# Substitutions in an antibody Fv against pullulanase

The target is pullulanase from Bacillales, possibly a single domain: MEITGHTVELLNDPTGIIEGDRYEFFLDLDLDEEDELYTEGGVKLRVLFAAHDGREWIANYDFIEAATGKAMGFALEEDEEKEVLDYCRTHKDA

The starting Fv: VH: QVQLVQSGAEVKKPGASVKVSCKGSGYTFTDHTMHWVRQAPGQRLEWIGEIYPKNGKTKYNQKFKGRVTLTVDISASTAYMELSSLRSEDTAVYYCARGLTRSASLIWGQGTLVTVSS VL: DVVMTQSPLSLPVTPGEPASISCRSSQSLVDSYGKTLLNWYLQKPGQSPQLLIYGVSYRFSGVPDRFSGSGSGTDFTLKISRVEAEDVGVYYCMQNLQLPVTFGQGTKVEIK

In silico complex, binder last:
Amino acid sequence: MEITGHTVELLNDPTGIIEGDRYEFFLDLDLDEEDELYTEGGVKLRVLFAAHDGREWIANYDFIEAATGKAMGFALEEDEEKEVLDYCRTHKDA
Amino acid sequence: QVQLVQSGAEVKKPGASVKVSCKGSGYTFTDHTMHWVRQAPGQRLEWIGEIYPKNGKTKYNQKFKGRVTLTVDISASTAYMELSSLRSEDTAVYYCARGLTRSASLIWGQGTLVTVSS
Amino acid sequence: DVVMTQSPLSLPVTPGEPASISCRSSQSLVDSYGKTLLNWYLQKPGQSPQLLIYGVSYRFSGVPDRFSGSGSGTDFTLKISRVEAEDVGVYYCMQNLQLPVTFGQGTKVEIK
């Protein structure tokens, strides 16, 4: 799994209930054909990235079939979790 | 297509050991955990343990720890389960199963009947 | 250990009728990312278990859409909208959130 691009949006919480900032990322992925995720239409990773008081974490995520917009119900591997977190840290303001 | 082909049925006496093999094909053998699960007649499916072929790391169900050893032969794309000090209660069908990390699920071999009788 | 409890344990059906199978876990199956690690398997007569549903509701590749899963937390349901003769066998729920991996008792679906 390789991250080849993204979009990011800082989410507005008009209620003020959520502490810290939430960013919605959509990551573009390059996948091996042998990967469980692989589909001809492509896959994006939606990430809800959180930042509060110097802490940063992935609040949730979904693999999205690009052609349909439907969640795929798949999980990140442990090394991928770290890679995604580091990517979001680096790119939240871009 | 993923295939897991297990060794044939075995008949053992109490106190003996059994070693069941599971040859994987149609995928990169080292990239996926191999699980072992058994089903005794009229009983639940029981998870025995798992092994990660890339580094040989094992995790065992505490019920079987001390009697079970999971190993791999990477060059043969084959996993092994050895169960020692067999009892009649160990009579079961033993399955290997490839872990699917992303779905947290299993793809199963055909099963190996192990019968333990005096 | 997480205890998985299925009901019913035996489910005779007439072809073309719906079927519903319940599975309950002794603790939540939700991970730190909000994913629920509950799977369903079918073991047809004389065969090994085959994956039907992963993550509560996602059909595995090649599984007909008459199979659907639902539920949350500790309570889960597998439904077959119209049972066909090839659907007979034993259905198992499985959790893979915590080790050891644990299974329900099985629900035997058979033609009455």

H: and L: mark the binder's heavy and light chains, and unprefixed residues are the target's. Numbering is sequential along each chain and follows no antibody scheme.

The site comprises a strand from Ile58 to Phe63, a loop around Phe74, and acidic residues including Asp35 and Glu77 in loops and Glu80 and Glu81 in a helix. All structures and binding outcomes here are computed predictions, with nothing measured experimentally.

## 1. What do H:Arg102Trp and L:Tyr54Phe do?

Result: Predicted binding is greatly reduced, so the start remains the current lead. Tryptophan cannot reproduce the CDR-H3 arginine's salt bridges to Asp35 and Glu80, and phenylalanine lacks the framework tyrosine's hydroxyl for bonding to the Met72 backbone. Either loss may matter, but the variant cannot be reliably placed.

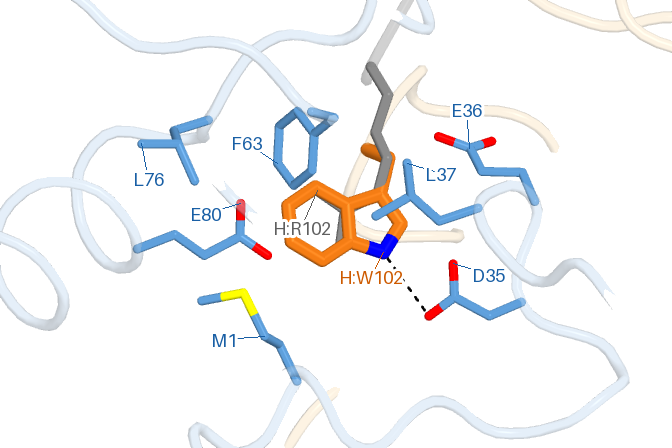
H:Arg102Trp near Asp35 and Glu80, with the old side chain gray, the new orange and target residues blue. Throughout, dashed lines are the polar contacts of just the one model drawn; a bond that most other predictions lack is treated as absent in the text.

## 2. How do H:Thr101Lys and L:Ser32Lys fare?

Result: The variant ranks higher and becomes the current lead. H:Lys101 keeps threonine's packing against Glu77, adding a salt bridge there and a backbone hydrogen bond to Glu36. In CDR-L1, L:Lys32 pairs with Glu81, where serine had no lasting contact. Charge complementarity probably helps, though neither lysine is tested alone.

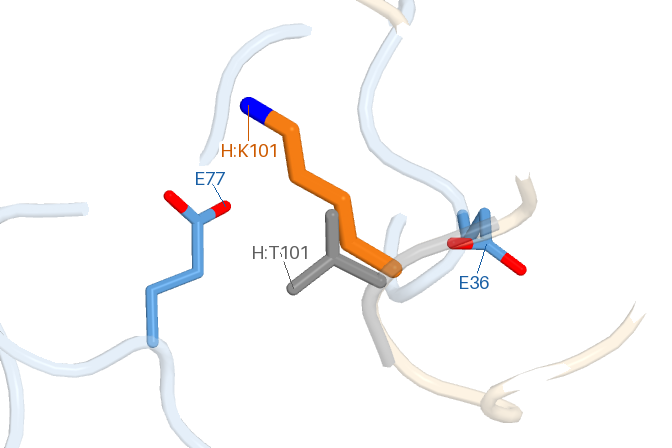
H:Thr101Lys beside Glu36 and Glu77.

## 3. What follows from L:Lys32Trp and L:Lys35Leu?

Result: A much weaker binder is expected, with no dependable pose. The lysines paired with Glu81 and Asp62 respectively, and L:Lys35 also hydrogen-bonded to the Tyr61 backbone. Hydrophobic replacements probably suit these polar partners poorly.

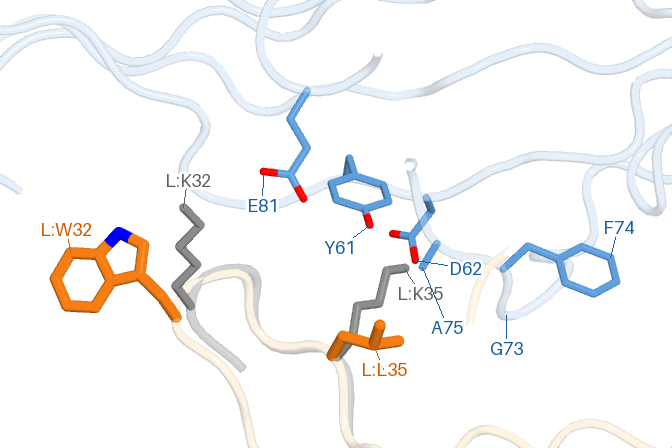
L:Lys32Trp and L:Lys35Leu overlaid on the earlier pose, near Tyr61, Asp62 and Glu81.

## 4. What about H:Thr28His, H:Arg102Lys, L:Tyr33Ser and L:Tyr54Val?

Result: This combination ranks lower. H:Lys102 keeps the charge but loses the Asp35 and Glu80 salt bridges, and H:His28 drops a CDR-H1 hydrogen bond to Glu34. The smaller light-chain residues still meet Tyr61 and Phe74 but give up Ile58, Glu81, Met72 and Gly73. New contacts, including an H:Arg98 salt bridge to Glu36, apparently cannot compensate.

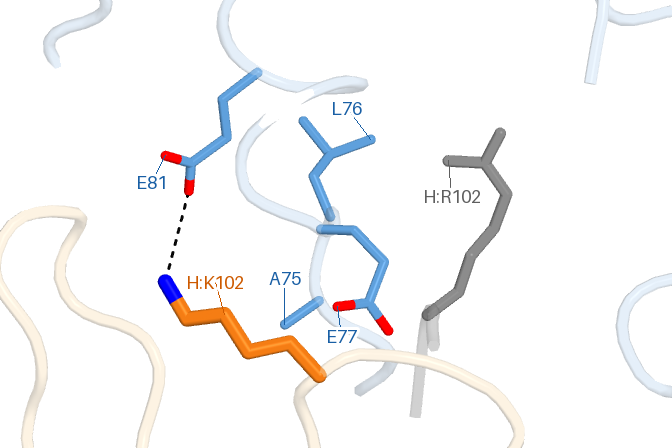
H:Arg102Lys near Ala75 and Glu77, with the old binder overlaid on the new pose.

## 5. How do H:Thr28Tyr, H:Arg102Val, L:Lys35His and L:Tyr54Asn combine?

Result: The variant is predicted to bind far worse. In a shifted pose, H:Val102 rests against Leu37 and Phe63, H:Tyr28 loses the Glu34 bond, and L:Asn54 still bonds to the target backbone. L:His35 makes a hydrogen bond to Asp62 instead of a salt bridge. Losing both the arginine's and the lysine's ion pairs is a plausible cause.

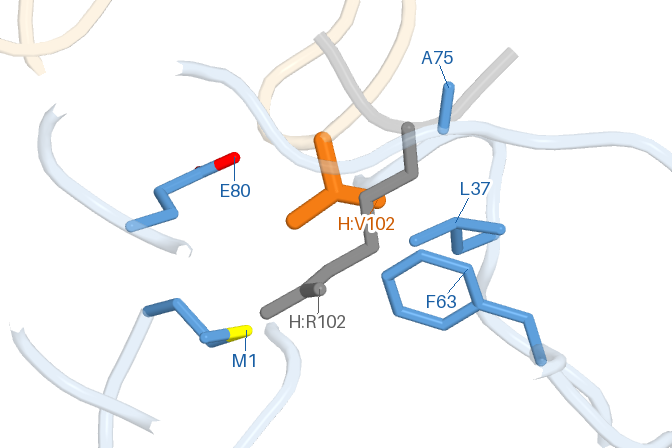
H:Arg102Val near Leu37 and Phe63, with the old binder overlaid on the new pose.

## 6. What happens with H:Lys101Gly, L:Lys32Pro, L:Tyr33Asp and L:Lys35His?

Result: Predicted binding falls sharply, and the pose is uncertain. The lysines facing Glu77, Glu81 and Asp62 disappear, while aspartate replaces a ring that lay against Ile58, Tyr61 and Glu81. A more negative binder may be repelled by this acidic surface.

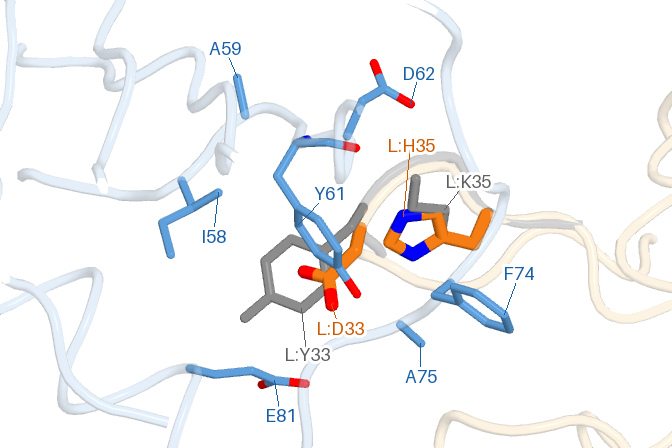
L:Tyr33Asp and L:Lys35His overlaid on the earlier pose, near Tyr61, Asp62 and Glu81.

## 7. Where do H:Arg102Thr, H:Ser103Pro, L:Tyr33Ser and L:Lys35Asn rank?

Result: They rank far below the current lead, without a reliable pose. The replaced side chains supplied salt bridges to Asp35, Glu80 and Asp62, hydrogen bonds to Glu36 and Glu81, and packing against Tyr61 and Phe74. Proline may also distort CDR-H3, but the effects cannot be separated.

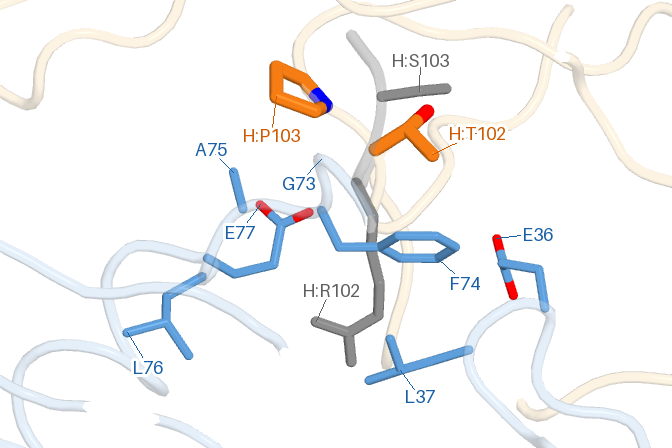
H:Arg102Thr and H:Ser103Pro near Glu36, Leu37 and Phe74.

## 8. What is the effect of L:Lys35Tyr and L:Tyr58Ile?

Result: Predicted binding is much reduced. Tyrosine cannot form lysine's salt bridge to Asp62, and isoleucine replaces the flat CDR-L2 ring that covered Met72 and Gly73. With no trustworthy pose, both explanations remain tentative.

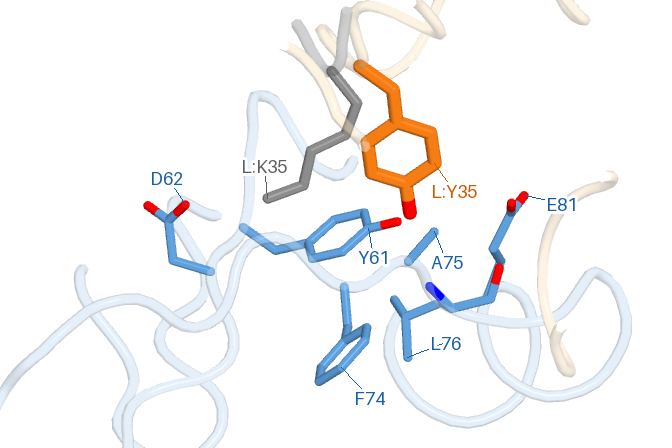
L:Lys35Tyr overlaid on the earlier pose, near Tyr61 and Asp62.

## 9. What does L:Leu37Tyr do?

Result: Predicted binding is improved, making this the current lead. The CDR-L1 leucine had no stable target contact, whereas the longer tyrosine just reaches Ala75. Meanwhile L:Lys32 loses its Glu81 salt bridge, so the contacts do not readily explain the gain.

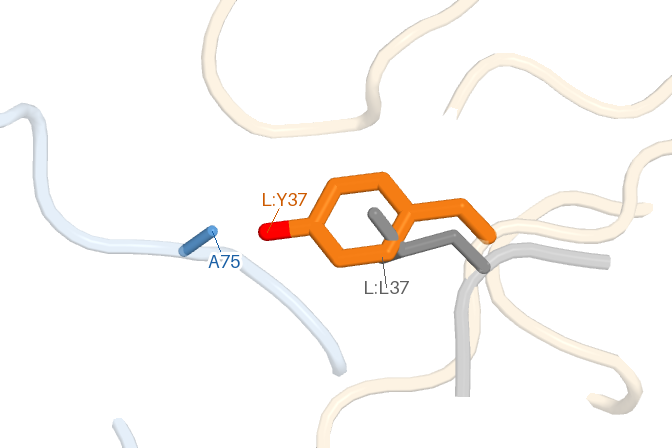
L:Leu37Tyr beside Ala75.

## 10. How does H:Ala104Arg fare?

Result: Predicted binding is essentially unchanged, and the current lead stays. Neither residue engages the target from this CDR-H3 position, so the added charge seems to find no partner. Elsewhere, L:Tyr37 settles against Ala75.

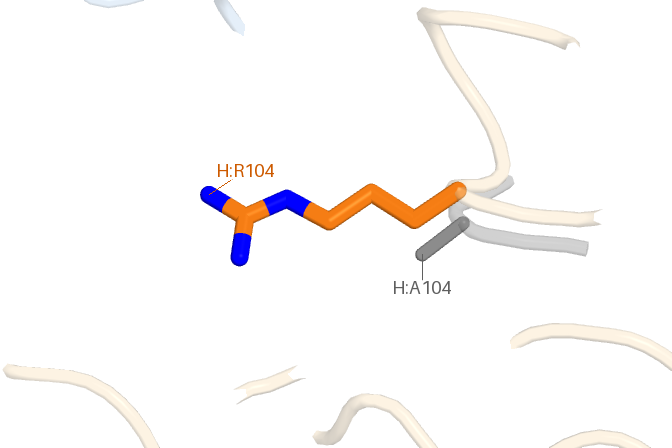
H:Ala104Arg, with no target residue close enough to show.

## 11. What happens with H:Arg102Lys and L:Tyr33Leu?

Result: This variant is expected to be a weaker binder. The pose moves, and lysine keeps the backbone bond to Ala75 but loses Asp35 and Glu80. Leucine meets Ala59 and Tyr61 but forfeits Ile58 and the Glu81 hydrogen bond. Arginine's branched tip and tyrosine's hydroxyl may both matter.

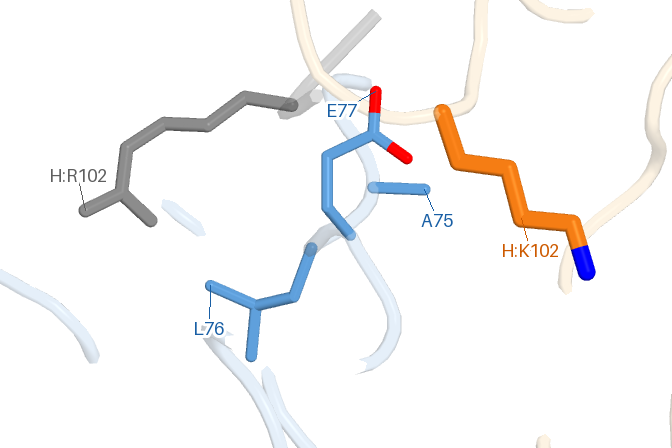
H:Arg102Lys near Ala75 and Glu77, with the old binder overlaid on the new pose.

## 12. What about L:Tyr33His and L:Tyr58Glu?

Result: The pair ranks far lower and yields no credible pose. Histidine may be too short to span Ile58, Tyr61 and Glu81 as tyrosine did. Glutamate trades aromatic packing along Ala71, Met72 and Gly73 for a negative charge, probably unwelcome on an acidic target.

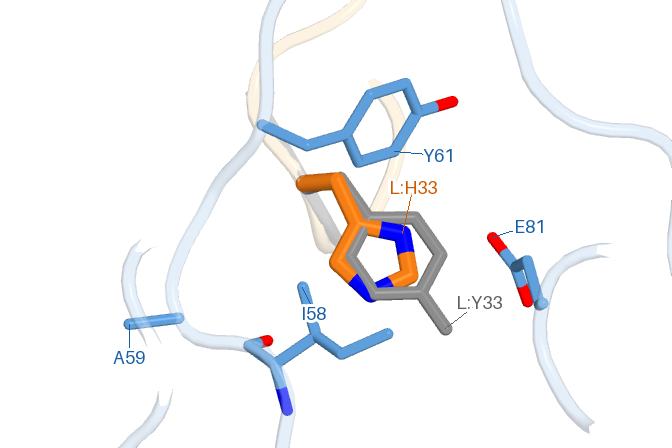
L:Tyr33His near Ile58, Tyr61 and Glu81.

## 13. How do H:Ser103Ile and L:Lys32Asn combine?

Result: The variant is predicted to bind better and becomes the current lead. Isoleucine gives up serine's Glu36 hydrogen bond and lies against Leu37 as well as Phe74, while neighboring H:Arg102 gains contact with Phe63. L:Asn32 loses only glancing contacts with Ala59 and Glu81. Better hydrophobic packing is a plausible reason, although the substitutions come together.

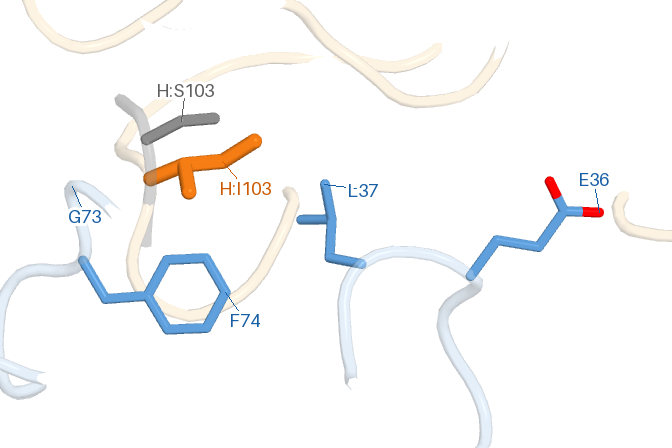
H:Ser103Ile near Glu36, Leu37 and Phe74.

## 14. What follows from H:Lys101Arg, H:Ser105Gly, L:Lys35Phe and L:Phe60Ala?

Result: A far weaker binder is expected. The pose shifts as H:Arg101, replacing a loosely engaged lysine, pairs with Asp35 and Glu80, and H:Arg102 loses its backbone bonds to Ala75 and Glu77. L:Phe35 loses Asp62, L:Ala60 leaves Leu37, and H:Gly105, like serine, makes no lasting contact. The new salt bridges apparently cannot offset the disruption.

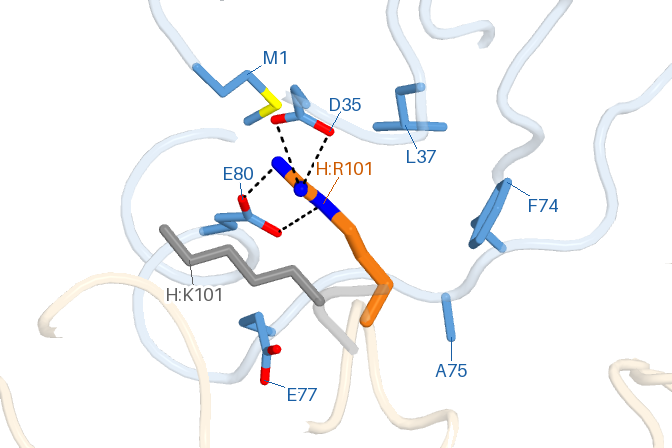
H:Lys101Arg near Asp35, Glu77 and Glu80.

## 15. What does H:Ala104Arg do beside H:Ile103?

Result: It ranks about level with the current lead, which stays. Like alanine, the arginine does not engage the target. H:Arg102 gains a salt bridge to Glu33 but loses packing against Glu80.

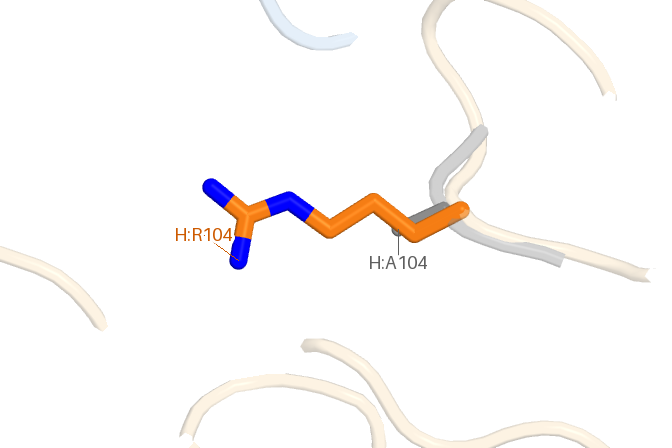
H:Ala104Arg, with no target residue within drawing range.

## 16. What is the effect of L:Val56Ala?

Result: Predicted binding is about the same, so the current lead stands. Neither side chain holds a target contact from this CDR-L2 position, which may explain the tolerance. Elsewhere, H:Thr28 loses its hydrogen bond to Glu34.

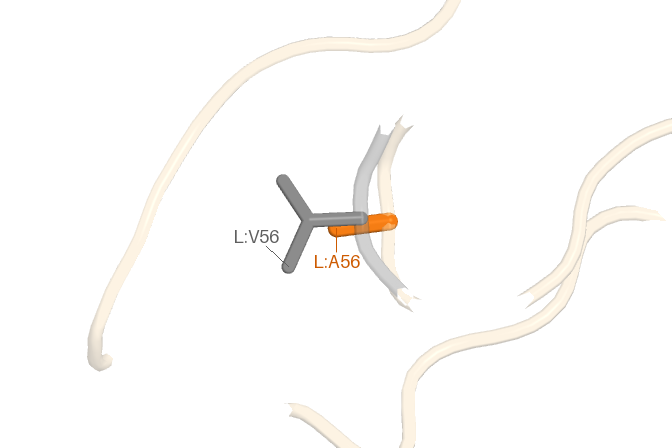
L:Val56Ala, with no target residue near enough to draw.

## 17. How do H:Ala104Arg, L:Asn32Lys, L:Val56Ala and L:Phe60Leu fare together?

Result: Predicted binding is improved, and all four enter the current lead. L:Lys32 grazes Glu81, L:Leu60 touches Leu37 more lightly than phenylalanine did, and H:Arg104 and L:Ala56 stay off the target. Those last two are neutral individually, pointing to the other substitutions or a combined effect. The contacts offer no clear explanation.

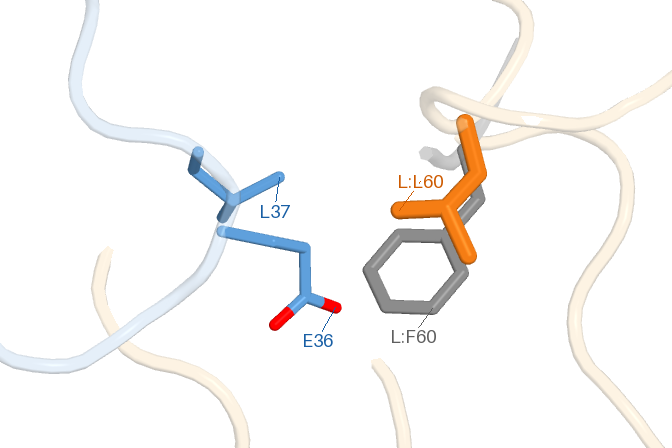
L:Phe60Leu near Glu36 and Leu37.

## 18. What does H:Ile103Gly do?

Result: It is predicted to bind worse, so isoleucine stays. Glycine loses the packing against Leu37 and Phe74 and only brushes Glu77. H:Arg102 and H:Arg104 pick up contacts with that hydrophobic patch, but apparently cover it less well. Added loop flexibility may also contribute.

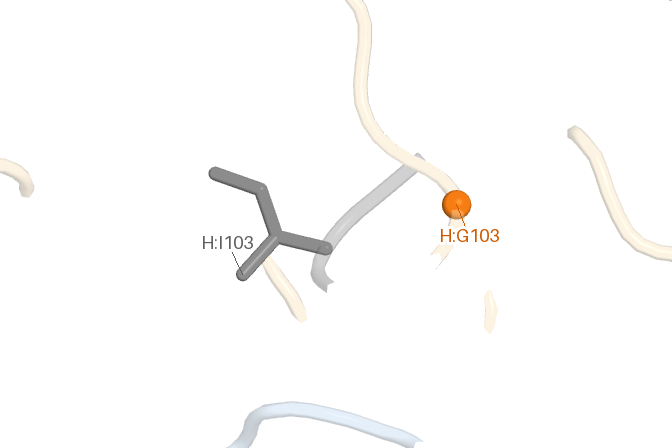
H:Ile103Gly, with the old binder overlaid on the new pose and no target residue close enough to show.

## What does this target want from a binder?

Variant 17 is the best overall and ranks far above the start. It carries H:Thr101Lys, H:Ser103Ile, H:Ala104Arg, L:Ser32Lys, L:Leu37Tyr, L:Val56Ala and L:Phe60Leu, and its interface is confidently predicted.

Its sequence: VH: QVQLVQSGAEVKKPGASVKVSCKGSGYTFTDHTMHWVRQAPGQRLEWIGEIYPKNGKTKYNQKFKGRVTLTVDISASTAYMELSSLRSEDTAVYYCARGLKRIRSLIWGQGTLVTVSS VL: DVVMTQSPLSLPVTPGEPASISCRSSQSLVDKYGKTYLNWYLQKPGQSPQLLIYGASYRLSGVPDRFSGSGSGTDFTLKISRVEAEDVGVYYCMQNLQLPVTFGQGTKVEIK

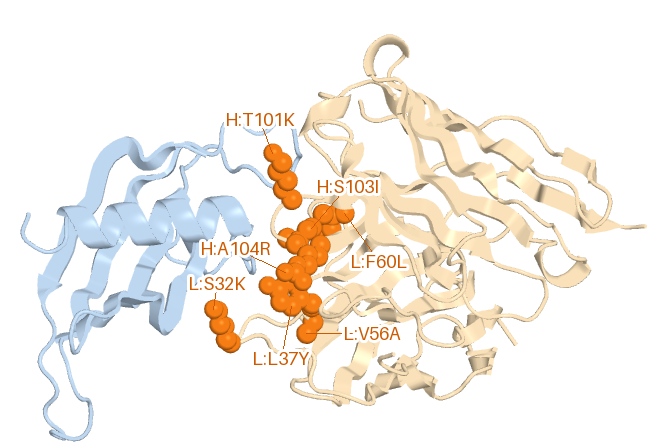
The final complex, with the target pale blue, the binder pale orange and side chains that differ from the start as orange spheres.

The predictions favor well-placed positive charges around hydrophobic and aromatic packing. In CDR-H3, they favor H:Arg102, which pairs with Glu80, lies against Phe63 and Phe74, and bonds through its backbone to Ala75 and Glu77. Beside it, hydrophobic H:Ile103 covers Leu37 and Phe74, while H:Arg98 pairs with Asp35 and H:Thr28 bonds to Glu34.

In the light chain, they favor L:Lys35 at Asp62 and a set of tyrosines: L:Tyr33 across Ile58, Tyr61 and Glu81, L:Tyr37 at Ala75, and L:Tyr54 and L:Tyr58 along the loop from Met72 to Phe74.

They disfavor glycine in place of H:Ile103, added acidic side chains, and replacing H:Arg102 (even with lysine), L:Lys35, L:Tyr33, L:Tyr54 or L:Tyr58. Apart from the glycine, these cautions rest on combined substitutions. Positive charge added alone, without a target partner, brings no predicted gain.